The starting design is a helical minibinder of 77 residues. It lays its first two helices against a mostly helical patch of a ribonuclease PIN domain-containing protein from Candidatus Thorarchaeota.

Target sequence: MPRIYILDTGVLVSTWTDKKVESLFVTTPNIIDEVRNRLSRFRAETLFLLEKMEERTPREDDVRRVESASTSSGDRSELSQNDIEIIALALTISGESSDVTLVSTDFAVLNTASHLGLKILDPNKKFGQEITWVMKCPACNYKSKAPTRETECPVCGTEMRRSPLKKRKIR

Starting design: NPRRMSRRERERERRLRREMRELLRQMAELLKEDPDEYEYIRMILRVQEIMTLEETVRFLRRLLVELRREAAARRAQ

Here is the predicted structure of the unmutated complex.
Amino acid sequence: MPRIYILDTGVLVSTWTDKKVESLFVTTPNIIDEVRNRLSRFRAETLFLLEKMEERTPREDDVRRVESASTSSGDRSELSQNDIEIIALALTISGESSDVTLVSTDFAVLNTASHLGLKILDPNKKFGQEITWVMKCPACNYKSKAPTRETECPVCGTEMRRSPLKKRKIR
Amino acid sequence: NPRRMSRRERERERRLRREMRELLRQMAELLKEDPDEYEYIRMILRVQEIMTLEETVRFLRRLLVELRREAAARRAQ
């Protein structure tokens, strides 16, 4: 079985795949639609035609799991629907194969995937800590006890900012 | 500033892209059987980055002929 890499848009617009052609690449139709650069589209099309890349749609159950995990990690507001889908695809394919890695340069994608226990790879090697995000008021020091989408402090009404609650190193 | 292509240039580009896709489809199974599969895939990807569309199609035409000859030679052994 070849190693499987799940690719987001950022990876597809790069030449990262050139070093990994012995692997199978998988992505979603919606991620492919985001790739607009002509050379990047030709590269992807070549990989599809040579059967080195496939398009798949994630299971709906896995989409729901990602939505829940991203809410619990505090990442939900940073993730597009296409981001949710590519993480969900990694879950779907990990249920079918043992050697699956999600490749992304987006910290929120990598963070959510880490919370889900997925194998991840950051081509830029900048993602090193899994974070659980909460909200903190800069004016009165109120800090939420759990991730929340509320942006106004319940004490004073000041716009809140994301603050780490927990950090965990990624080896 | 983007340069507008003439109608004839757009038609030629569409024809070349269609031919490129067909050439790649025809060589996919041959590449899987070839011991140098990954080297050829890397070469195909590189050619698309550094050559024009027309030059790429000419390269692929020649490559398909060579892959077929190599496959036939392997079957004759």

Binder Leu24, Ala28, Leu31, Ile41 and Leu45 cover a largely nonpolar surface around target Val21, Thr46, Leu49 and Leu50, with salt bridges at the edges. All structures and binding effects here are computed rather than measured, and may be mistaken.

## Variant 1: L24D

Binder Leu24, in helix 1, rests against target Thr46, Leu49 and Leu50. What does L24D do?

Prediction: The variant scores far below the start, and no reliable bound pose emerges. Burying a charge against two leucines is probably costly.

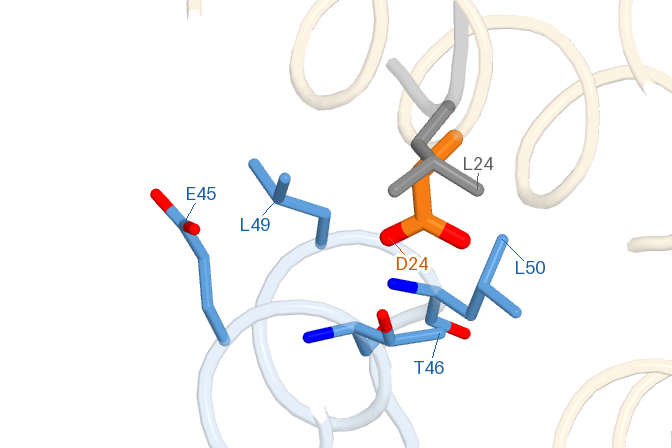
L24D overlaid on the earlier pose near target Glu45, Thr46, Leu49 and Leu50, with the old side chain gray, the new one orange and target residues blue. Dashes in these pictures mark polar contacts in a single prediction; some don't hold up in repeat predictions, and the text doesn't count them.

## Variant 2: L24S, L31R, Y38M

Alongside Leu24, the binder sets Leu31 against target Leu50, and Tyr38 against target Val21 and Glu22. How do L24S, L31R and Y38M fare together?

Prediction: Predicted affinity falls steeply from the start, and the binder's placement becomes uncertain. Losing two nonpolar leucines is a plausible cause, though no change is isolated.

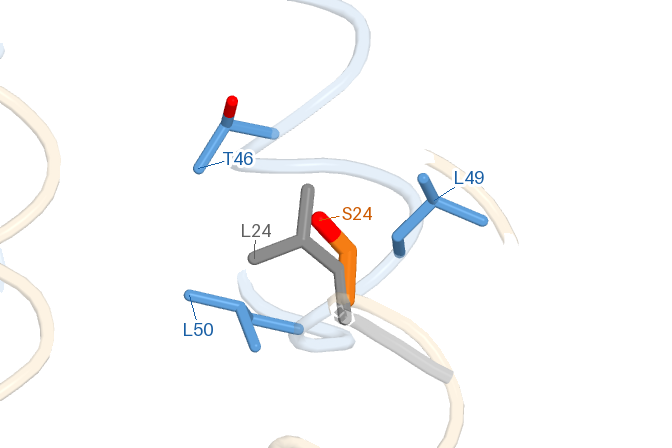
L24S overlaid on the earlier pose near target Thr46, Leu49 and Leu50.

## Variant 3: M20W

Binder Met20, in helix 1, only grazes target Glu45. What follows from M20W?

Prediction: This variant is predicted to bind better and becomes the best design so far. The tryptophan lies against target Phe42 and Glu45, so its broad ring probably covers surface that methionine leaves open.

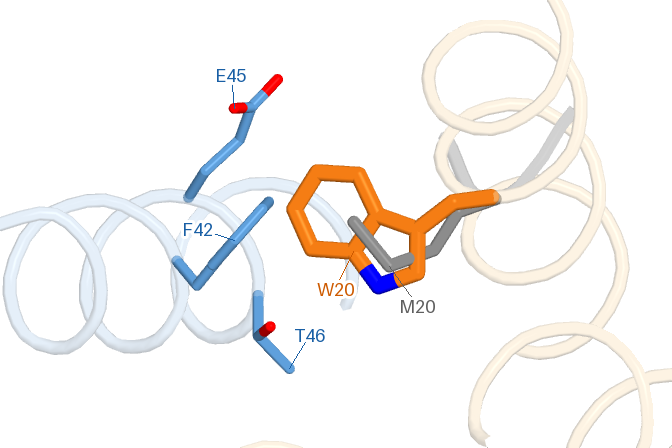
M20W with target Phe42, Glu45 and Thr46.

## Variant 4: L45D

Binder Leu45, in helix 2, now contacts target Arg43 and Thr46. How does L45D compare?

Prediction: It is far inferior by the score, with no dependable pose. Any attraction to target Arg43 apparently fails to repay the lost nonpolar contact.

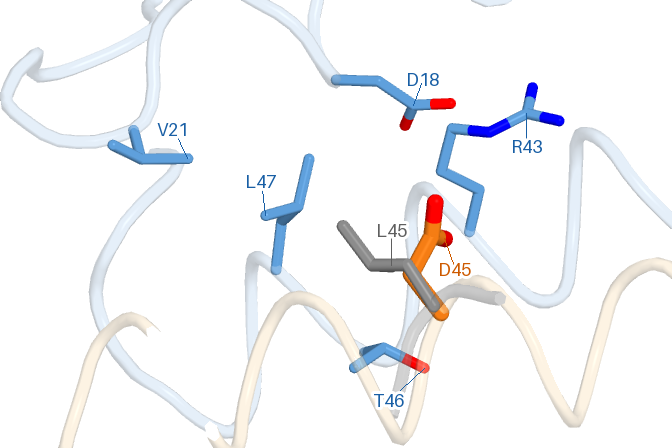
L45D with target Asp18, Val21, Arg43, Thr46 and Leu47.

## Variant 5: W20N, R21I, I44D

Binder Trp20 covers target Phe42 and Glu45. Binder Arg21 touches target Leu49 and forms a salt bridge with Glu45, while binder Ile44 skims target Thr46 and Leu50. What do W20N, R21I and I44D do?

Prediction: Predicted affinity falls sharply, and the complex cannot be placed with confidence. The lost ring, the lost salt bridge and a new charge near target Leu50 could each contribute.

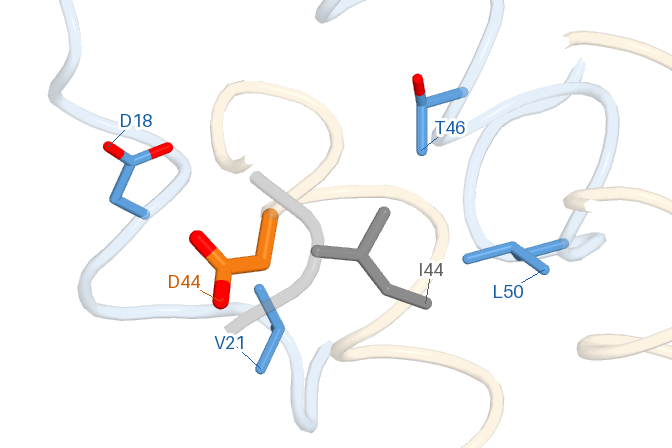
I44D overlaid on the earlier pose near target Asp18, Val21, Thr46 and Leu50.

## Variant 6: R25Y

Binder Arg25, in helix 1, leans on target Leu49. What is the effect of R25Y?

Prediction: The variant is superior by the score, so Tyr25 joins Trp20 in the best design so far. The tyrosine makes no lasting contact with the target, leaving the gain unexplained.

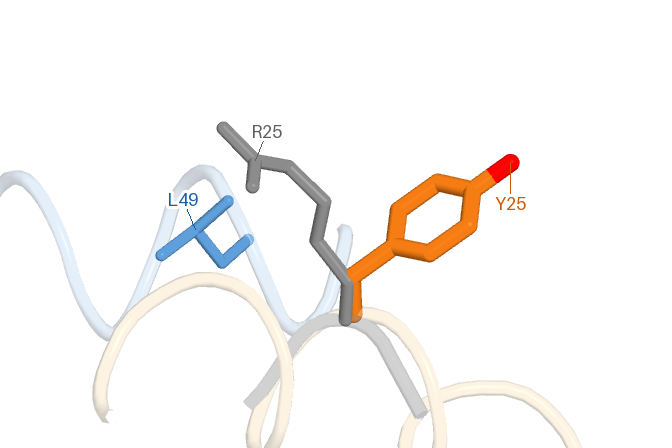
R25Y with target Leu49.

## Variant 7: Y38P

Binder Tyr38, in helix 2, lies against the target's loop residues Val21 and Glu22. What happens with Y38P?

Prediction: It is predicted to bind worse. Proline touches only target Glu22, and binder Glu37 gains a salt bridge with target Lys52. Uncovering target Val21 may outweigh that gain in this design.

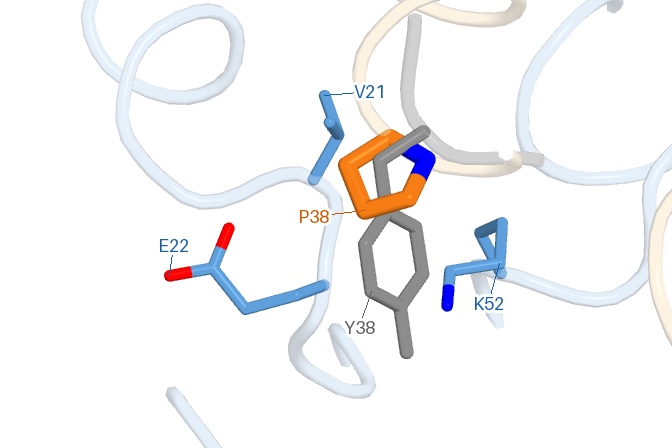
Y38P with target Val21, Glu22 and Lys52.

## Variant 8: L45F

Binder Leu45 sits against target Arg43 and Thr46. How does L45F, larger but still nonpolar, fare?

Prediction: It scores far below the best design so far. Phenylalanine keeps both contacts and adds target Leu47, while binder Glu37 pairs with target Lys52. These contacts do not explain the drop, though the ring may be too bulky.

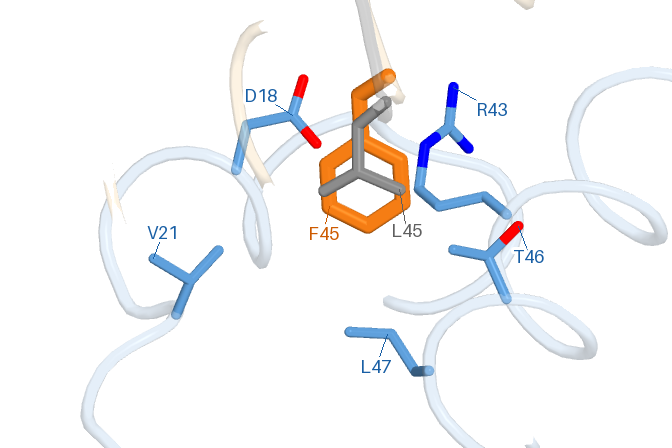
L45F with target Asp18, Val21, Arg43, Thr46 and Leu47.

## Variant 9: E13D, Y25R, R42P

Binder Glu13 and Tyr25 have no stable target partners, and binder Arg42, in helix 2, touches target Val21. What comes of E13D, Y25R and R42P?

Prediction: Predicted affinity rises, and all three changes enter the best design so far. Binder Pro42 meets target Asp18 and Val21, binder Arg25 regains target Leu49, and binder Asp13 stays off the interface. Binder Glu49 no longer sits near target Asp18, which may ease repulsion, but no single change can take the credit.

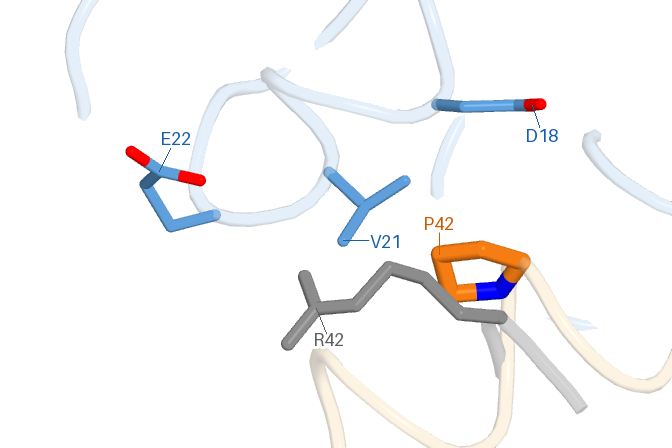
R42P with target Asp18, Val21 and Glu22.

## Variant 10: Y38E

Binder Tyr38 still covers target Val21 and Glu22. What does Y38E do?

Prediction: The variant is predicted to bind much worse. Glutamate gives up the ring's packing and brings a negative charge close to target Glu22, which likely repels it.

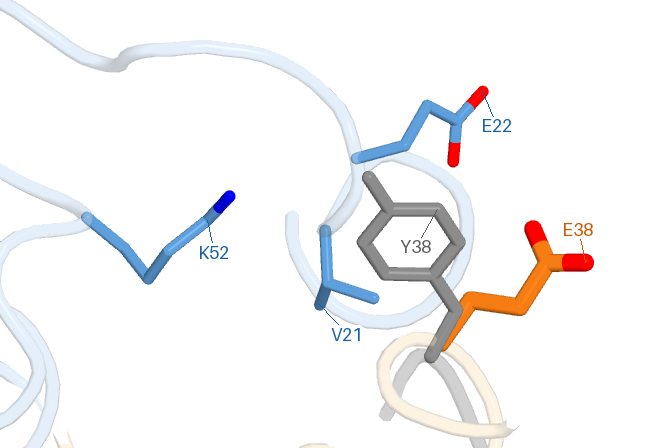
Y38E with target Val21, Glu22 and Lys52.

## Variant 11: Y38D

What if Y38D puts a shorter acid where binder Tyr38 meets target Val21 and Glu22?

Prediction: By the score, it is far inferior to the best design so far. Aspartate hardly reaches target Val21. Binder Arg17 moves clear of the similarly charged target Arg38, but the lost packing seems to matter more.

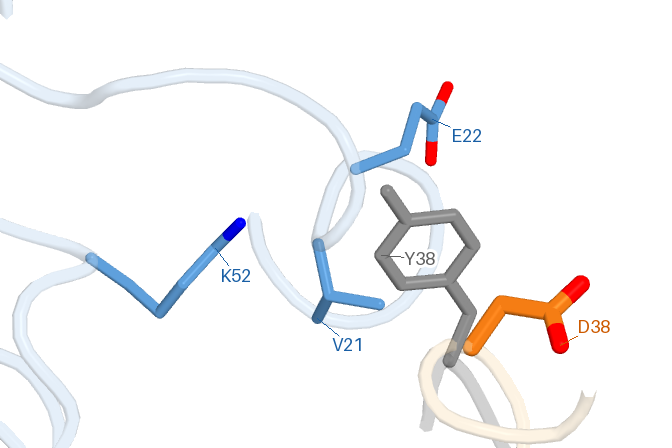
Y38D with target Val21, Glu22 and Lys52.

## Variant 12: Y38P, P42R, E66K

Binder Tyr38 and Pro42 together cover target Asp18, Val21 and Glu22, while binder Glu66, in helix 3, has no regular target contact. How do Y38P, P42R and E66K fare?

Prediction: The variant scores about level with the best design so far, which is kept. Binder Pro38 touches target Glu22, and binder Lys66 stays off the interface. Binder Arg42 contacts target Val21, hydrogen-bonds to the backbone of target Asp18 and forms a salt bridge with target Glu22, possibly offsetting the missing ring.

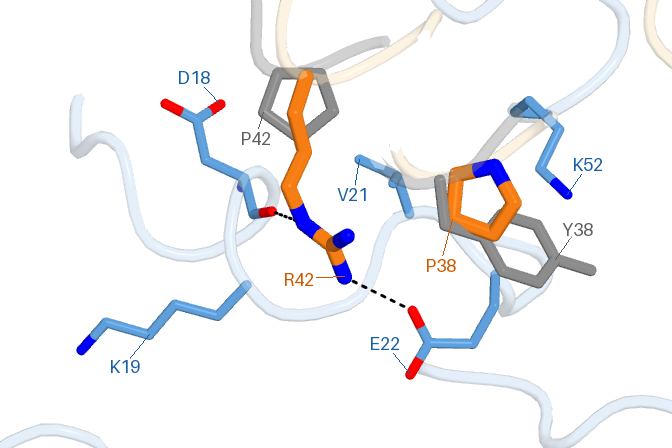
P42R and Y38P with target Asp18, Lys19, Val21, Glu22 and Lys52.

## Variant 13: L31Y

Binder Leu31, in helix 1, meets target Leu50. What follows from L31Y?

Prediction: Predicted affinity falls. Tyrosine still reaches target Leu50, but binder Lys32 stops packing against target Glu51. The rigid ring may fit this spot less well.

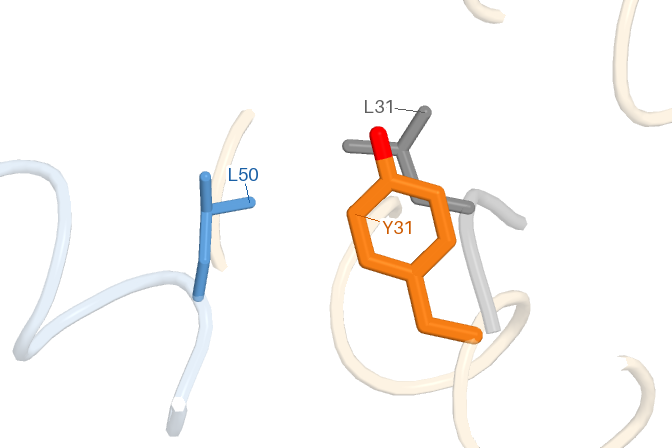
L31Y with target Leu50.

## Variant 14: L31M

What does L31M do at the same contact between binder Leu31 and target Leu50?

Prediction: Predicted affinity is about unchanged, and the binder keeps Leu31. Methionine only brushes target Leu50, binder Lys32 again loses its packing against target Glu51, and binder Tyr38 shifts from target Glu22 to Lys52. Losing the Lys32 contact therefore seems insufficient to explain the L31Y result.

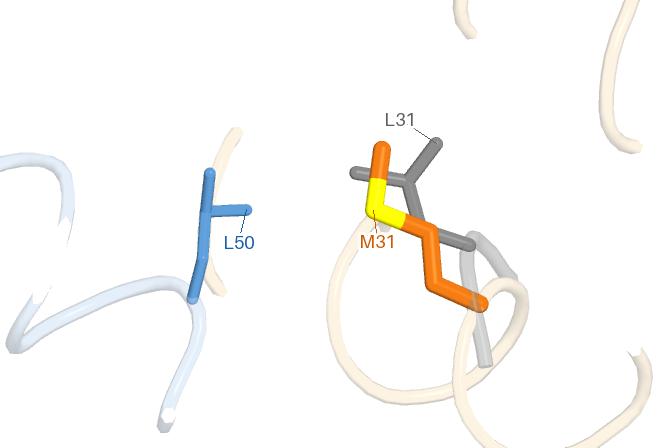
L31M with target Leu50.

## Variant 15: R25E

Binder Arg25 rests on target Leu49. What happens when R25E reverses its charge?

Prediction: The two designs score about the same, so arginine stays. Glutamate also reaches target Leu49, suggesting that the sign of the charge matters little here.

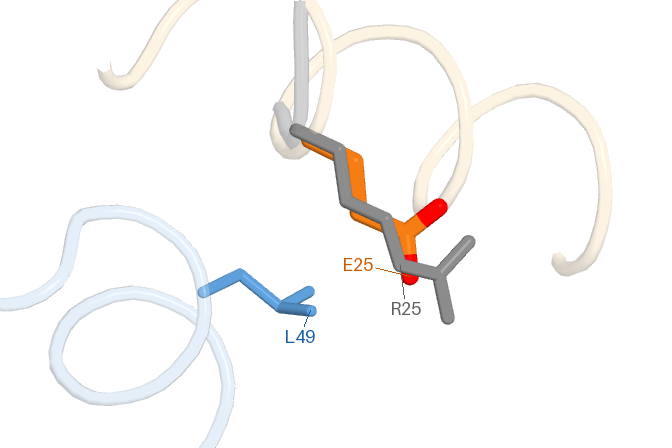
R25E with target Leu49.

## Variant 16: R17M

Binder Arg17, in helix 1, touches target Phe42 and lies near the positive target Arg38. How does R17M compare?

Prediction: It is predicted to bind about equally well and is not carried forward. Methionine keeps the contact with target Phe42 and removes the pairing of like charges, which suggests that this repulsion is minor.

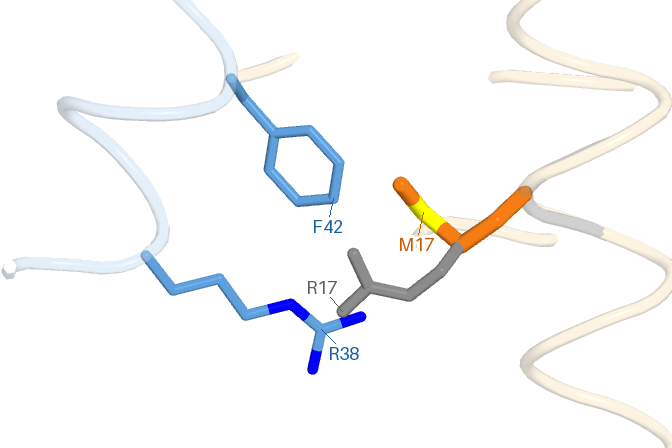
R17M with target Arg38 and Phe42.

## The best design and what the target favors

Variant 9 is the best overall. It differs from the start by E13D, M20W and R42P, scores far above it and has a confidently predicted interface.

Final design: NPRRMSRRERERDRRLRREWRELLRQMAELLKEDPDEYEYIPMILRVQEIMTLEETVRFLRRLLVELRREAAARRAQ

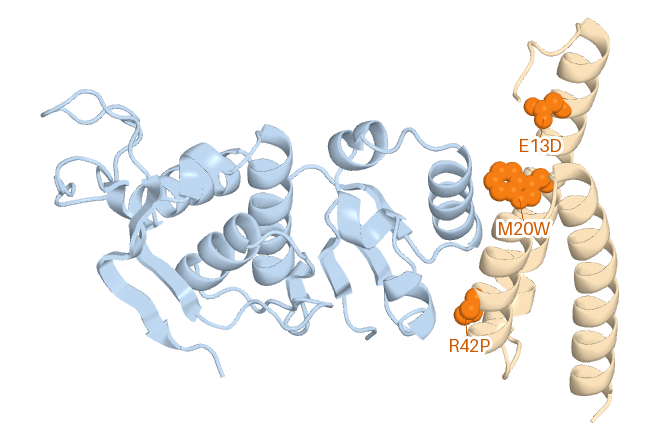
The final complex, with the target pale blue, the binder pale orange and the side chains changed by E13D, M20W and R42P as orange spheres.

The predictions favor a nonpolar center, with binder Leu24 against target Thr46, Leu49 and Leu50, and binder Leu45 against target Arg43 and Thr46. Aromatic rings suit the flanks, with binder Trp20 on target Phe42 and binder Tyr38 on target Val21 and Glu22. Binder position 31 favors leucine or methionine over tyrosine.

Binder positions 17 and 25 are more tolerant. The binder's Pro42 and the salt bridge from its Arg21 to target Glu45 belong to the best modelled interface, but neither is tested alone. The predictions most clearly disfavor acids at binder positions 24, 38 and 45, and phenylalanine at 45.